# Exploring a minibinder's interface with a bacterial HEPN protein

The target is a bacterial RiboL-PSP-HEPN domain-containing protein. Its binding site is a mostly helical surface where hydrophobic side chains lie beside polar and charged ones.

Target sequence: MPSKASLTFDHAIQDAVDLVNHFDRLNTLPPPPENEVLKRASLVMALAALETYFEDRLVEAVDVLIGKGESDLARFMQNSLTNDLKSFHTPSTDRVRPMFQKYLGLDITEGWHWNQTEVAAARSELNALAKKRGDIAHRSGRPAGGSPAKHAVSRDDLRRHIHFIRQLVAATDAVLDRQL

Starting minibinder, 72 residues: MTVKEKLDIAHDNFVKAFFKFLRADHRFKKNKAAHGGEINQELLNEALEKERVLLIRRAQFDENVAAYEASQ

The two are predicted to dock like this:
Amino acid sequence: MPSKASLTFDHAIQDAVDLVNHFDRLNTLPPPPENEVLKRASLVMALAALETYFEDRLVEAVDVLIGKGESDLARFMQNSLTNDLKSFHTPSTDRVRPMFQKYLGLDITEGWHWNQTEVAAARSELNALAKKRGDIAHRSGRPAGGSPAKHAVSRDDLRRHIHFIRQLVAATDAVLDRQL
Amino acid sequence: MTVKEKLDIAHDNFVKAFFKFLRADHRFKKNKAAHGGEINQELLNEALEKERVLLIRRAQFDENVAAYEASQ
């Protein structure tokens, strides 16, 4: 049974897909520089959907573990999670892995494998993807003087990134469904 | 390490121990319910060990809170 967080994610990731589709409809060869923002926005939206998924799914898992616990200790622990989530900005492996270990005692990244993708590769790819988002968020996408944009996002890479994010959510959700 | 840094570490350890215990307790209770009330001794022993550690981490956290408050 899919988690509420995964169903919300499925809806949210569509924004990233729609932006790539808009780029494809407006695309000429070479693509006009003003359309590059659509690809950068798509990647930003895809990672925002992933970030929200990890936050929502962790809250859901903690709520299951605490149950109807209304003790001062249960409230203290819920407040601790709320405070930690305030600083959870980029859904990299280096951020996600310790958070789920702290609150669930699980390394959810050990379930990050599918088809030909190994755990170590998935861990690395998420970190690289989070870095890529950070790079494009801090830079203008419009080149001056005809030079290629330093942080240009290829359209084919972008669709591959969206697919990777979907697989990551599915794998994470499956681990938590089995282990909780 | 500063008093505040020690408190932060104790807080993290307490949070981790609390949820490790809850997860072990949840696994024990789910298994028992799924097997007609039969107790899996390995799962029970794991939950009891996690509870023992939790109590230690709670006490350490309380000590560091007191030390931090005294430093104010």

The binder's first helix lies across target residues including L65, I66, L73, F76, M77 and Y103, with a salt bridge from binder D12 to target K102. Its second helix reaches target F76. All structures and binding effects here are computed, not measured. Each mutant is compared with the parent sequence, meaning the best design so far.

## K20→R and F61→Y

Binder K20, on the first helix, grazes target G105, while F61, on the second, rests against target F76. Predicted binding after both replacements is better than that of the parent sequence, and both carry forward.

R20 brushes target Q101, K102 and G105, and Y61 stays against F76. Binder R23 also gains contact with target L65 and a hydrogen bond to the Q179 backbone. Either replacement could be responsible for the improvement.

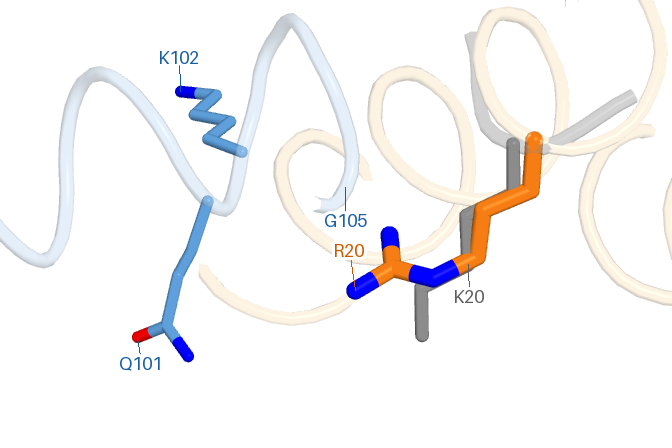
K20→R beside target Q101, K102 and G105, with the old side chain gray, the new one orange and target residues blue. Each close-up shows one of several predicted models, with close polar atoms joined by dashes; some don't hold up in repeat predictions, and the text doesn't count them.

## F19→Q and R23→A

On the first helix, F19 nestles among target V62, I66, M77 and Y103. Binder R23 touches target L65 and L106 and hydrogen-bonds to the backbones of L104 and Q179. Grafting these replacements onto the parent sequence greatly loosens its modelled grip.

No reliable bound arrangement emerges. Losing both hydrophobic surface and hydrogen bonds is a plausible cause.

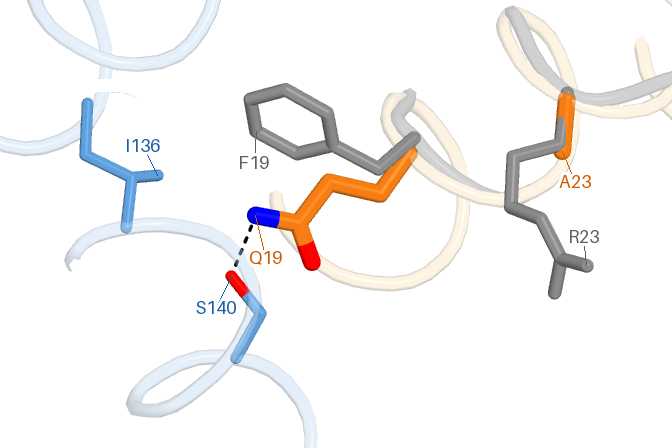
F19→Q and R23→A, with the old binder overlaid on the new pose and target I136 and S140 drawn.

## F19→L

Here F19 alone changes, giving up the ring that meets target V62, I66, M77 and Y103. The prediction places this mutant far below the parent sequence.

Its position on the target is uncertain. Leucine is still hydrophobic, so the site probably needs the ring's size and flat shape too.

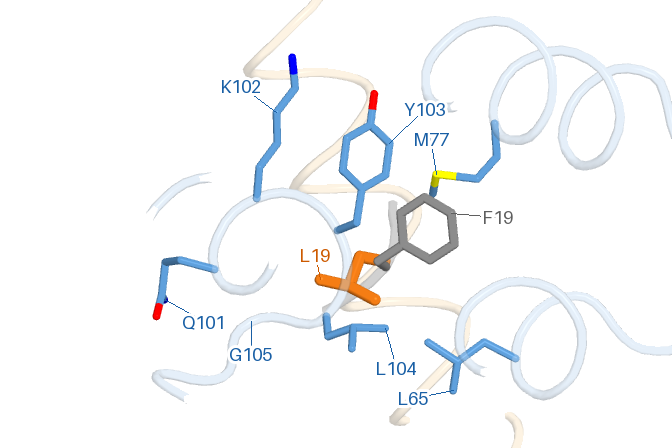
F19→L with target L65, M77 and Q101 through G105.

## R27→L

R27, farther along the binder's first helix, has no lasting contact with the target. The leucine mutant is predicted to bind more tightly and becomes the parent sequence.

L27 lightly touches target Q179 and L180, and binder K30 gains a hydrogen bond to the L180 backbone. A nonpolar, helix-friendly side chain may help this end of the interface settle.

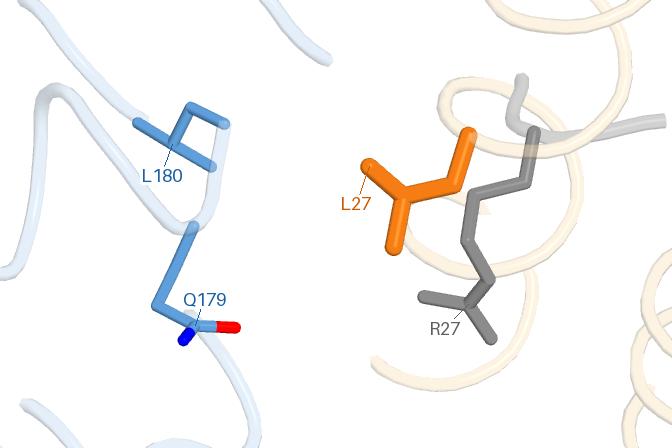
R27→L near target Q179 and L180.

## F18→T

F18, on the first helix, lies against target L73 and M77. In silico, threonine here should sharply lower affinity.

T18 reaches the same residues, but binder F14 loses target M77, and binder F19 loses target V62 and I66. New contacts, including a hydrogen bond from binder H11 to target S80, apparently cannot compensate. The large ring may keep its neighbors seated.

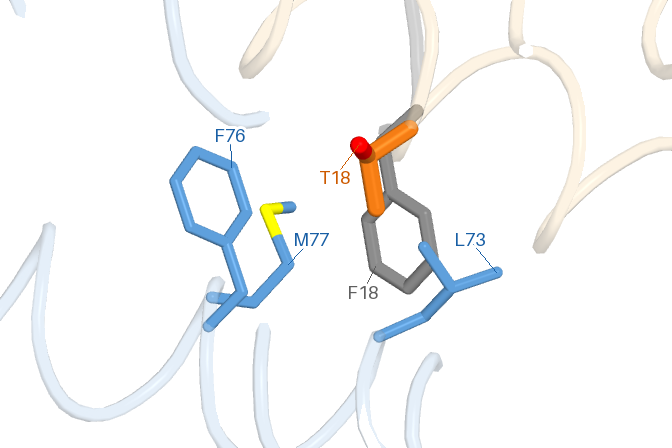
F18→T beside target L73, F76 and M77.

## E46→D

E46 sits on the binder's second helix and does not steadily engage the target. With aspartate there, computed binding is on par with that of the parent sequence, which is retained.

D46 makes no persistent contact either. Shortening a side chain outside the interface while keeping its charge probably changes little.

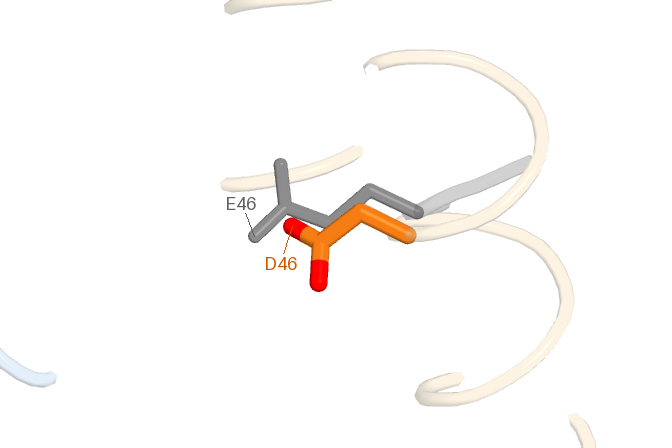
E46→D, with no target residue near enough to draw.

## R20→Q and R23→E

In the current parent sequence, R20 touches target G105 and hydrogen-bonds to the Q101 backbone. Binder R23 lies along target L65 and L106 and hydrogen-bonds to Q179's backbone and side chain. Introducing both replacements severely weakens the predicted grip.

The mutant has no dependable placement. Both new side chains are shorter, and glutamate cannot donate arginine's hydrogen bonds, which may explain the combined loss.

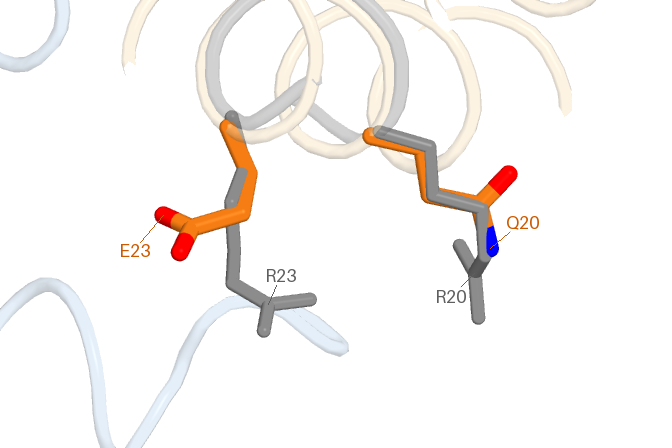
R20→Q and R23→E, with the old binder overlaid on the new pose and no target residue close enough to show.

## F18→L

Leucine offers a smaller hydrophobic substitute for the binder ring that meets target L73 and M77. The calculation ranks this mutant well below the parent sequence.

L18 keeps those partners, yet binder F14 and V15 lose target M77, and binder F19 trades target V62 for L65 and L104. As with threonine, reduced bulk seems to disturb the surrounding packing.

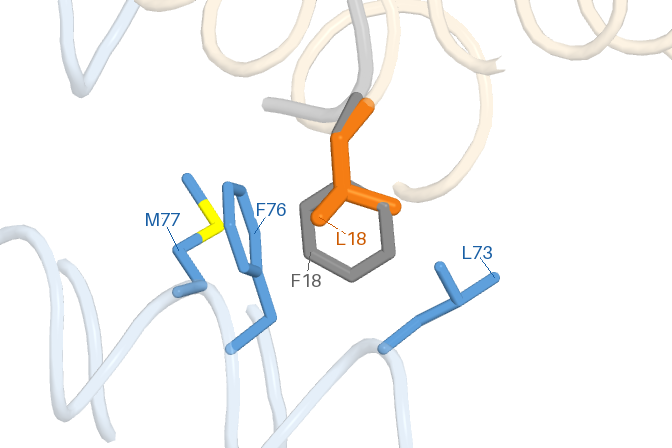
F18→L beside target L73, F76 and M77.

## V15→F

V15, on the first helix, tucks against target M77, K102 and Y103. The phenylalanine mutant is expected to bind far less tightly than the parent sequence.

No convincing complex forms in the model. A likely reason is that the ring overfills a space suited to valine.

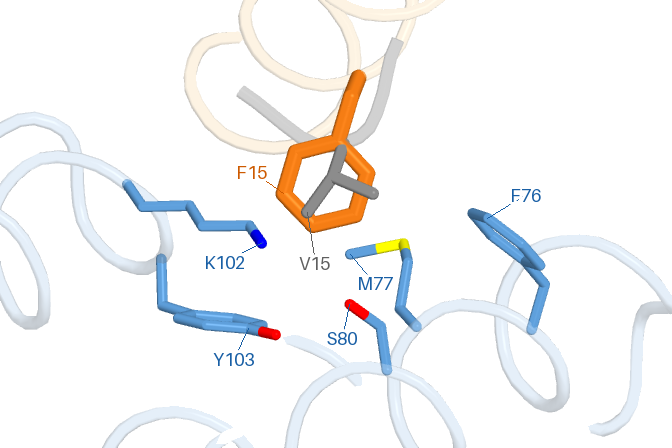
V15→F among target F76, M77, S80, K102 and Y103.

## L27→S

Binder L27 makes only glancing contact with target Q179 and L180. By computation, replacing it with serine should lower affinity.

S27 has no stable target contact, and binder K30 loses its hydrogen bond to the target's L180 backbone. That bond is also absent with arginine at position 27, suggesting that leucine helps support it.

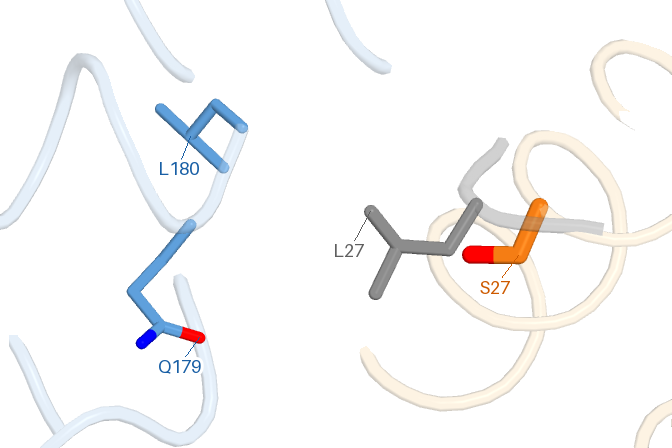
L27→S near target Q179 and L180.

## F18→L and R23→K

Binder F18 covers target L73 and M77, while R23 meets target L65 and L106 and hydrogen-bonds to Q179. Modelled binding after these replacements is much worse than that of the parent sequence.

The binder shifts. L18 retains its partners, but K23 only skims target L65 and loses the hydrogen bonds. Since F18→L is very costly alone, lysine's share of the loss is unclear.

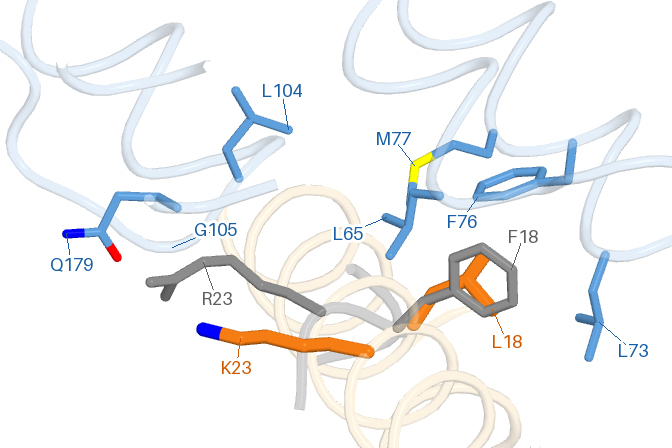
F18→L and R23→K with target residues including L65, L73, M77 and Q179.

## F18→A and F19→L

These adjacent binder rings share target M77, with F18 also touching L73 and F19 reaching V62, I66 and Y103. Putting both replacements into the parent sequence greatly loosens its computed grip.

A18 still contacts target L73 and M77, but L19 meets only Y103 and L104. Binder R20 also loses its bond to the target's Q101 backbone. The smaller pair probably leaves the hydrophobic patch poorly filled.

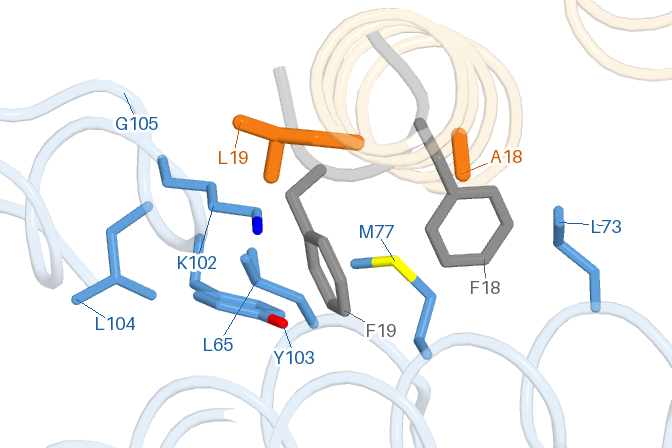
F18→A and F19→L with target residues including L73, M77, Y103 and L104.

## F14→V

F14, on the first helix, spans target L73, F76 and M77. The valine mutant falls far below the parent sequence in predicted binding.

V14 reaches only F76, and binder R20 and R23 lose their hydrogen bonds to the target backbone. The ring's reach may help align the whole helix.

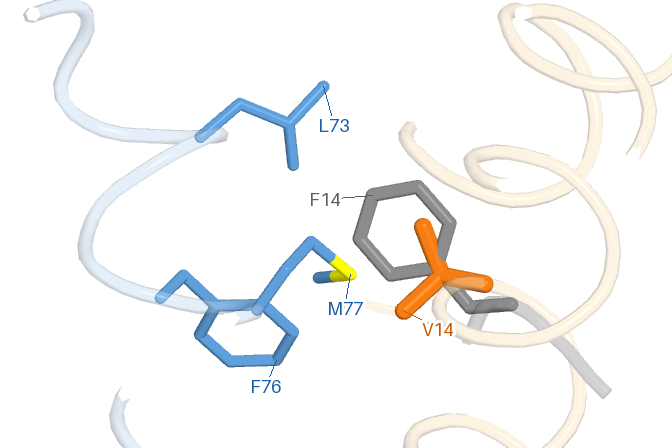
F14→V beside target L73, F76 and M77.

## V15→L and K16→G

Binder V15 fits against target M77, K102 and Y103, and its neighbor K16 leans on K102. This mutant is predicted to bind much less tightly than the parent sequence.

Its bound position is unresolved. Leucine may crowd the site, as phenylalanine seems to, while glycine removes a side chain and tends to destabilize helices. The two effects cannot be separated here.

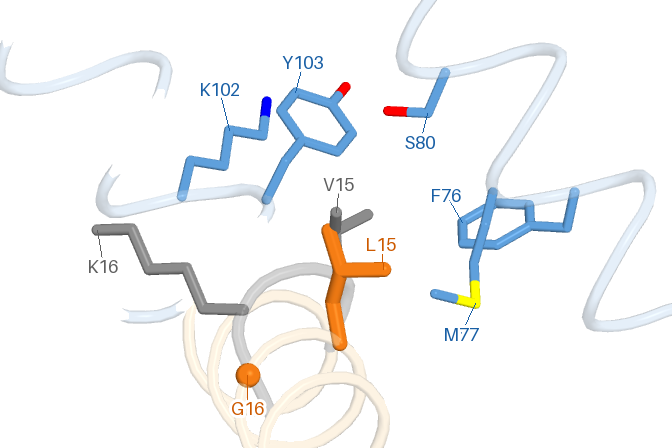
V15→L and K16→G with target F76, M77, S80, K102 and Y103.

## F19→Y and R23→W

Binder F19 contacts target V62, I66, M77 and Y103, while R23 rests on target L65 and L106 and hydrogen-bonds to Q179. In silico, this pair of replacements should reduce affinity.

Y19 keeps the ring's partners and adds a hydrogen bond to the target's M77 backbone. W23 spreads over target L65, L104, G105, L106 and Q179 without arginine's hydrogen bonds, and binder V15 loses target K102 and Y103. Those losses may outweigh the gains, though neither replacement is tested alone.

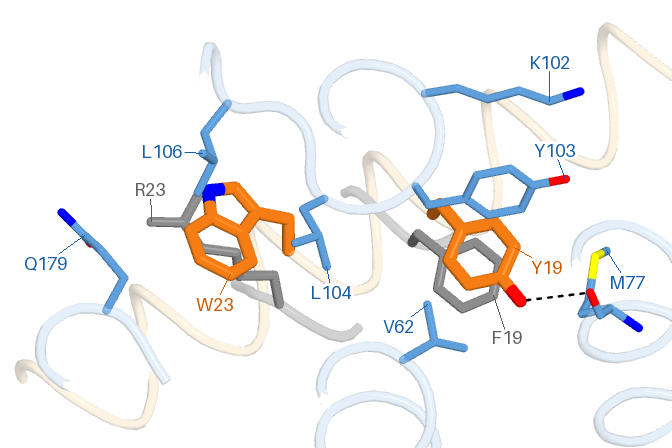
F19→Y and R23→W with target residues including V62, M77, Y103, L106 and Q179.

## What this target wants from a binder

The best design carries K20→R, R27→L and F61→Y, and its predicted binding is far better than that of the start.

Final sequence: MTVKEKLDIAHDNFVKAFFRFLRADHLFKKNKAAHGGEINQELLNEALEKERVLLIRRAQYDENVAAYEASQ

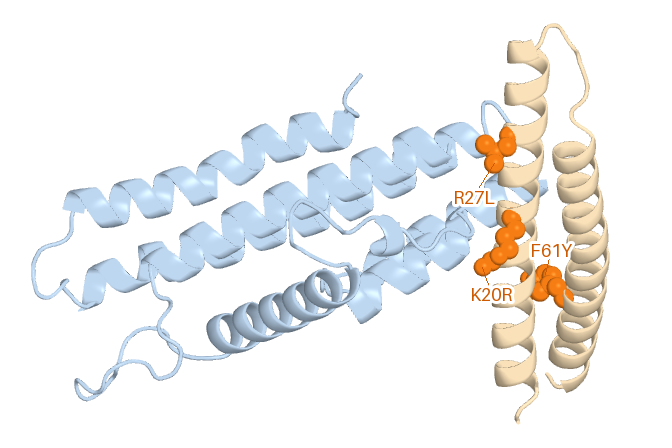
The final complex, with the target pale blue, the binder pale orange and side chains that differ from the start as orange spheres.

The predictions favor a helix presenting phenylalanines at binder positions 14, 18 and 19 to the hydrophobic patch around target M77, with a compact valine at 15 among them.

Around that core, they favor long hydrogen-bond donors, with binder R20 reaching the target's Q101 backbone and R23 reaching Q179. Leucine is preferred over arginine or serine at 27, where it accompanies the bond from binder K30 to target L180. Binder Y61 rests on target F76, though its contribution cannot be separated from that of R20.

The predictions argue against shrinking the core rings, enlarging V15 and, less certainly, replacing R23, which changes only alongside other residues. Keeping a side chain hydrophobic or preserving its own contacts is not enough: it apparently must also let its neighbors stay in place.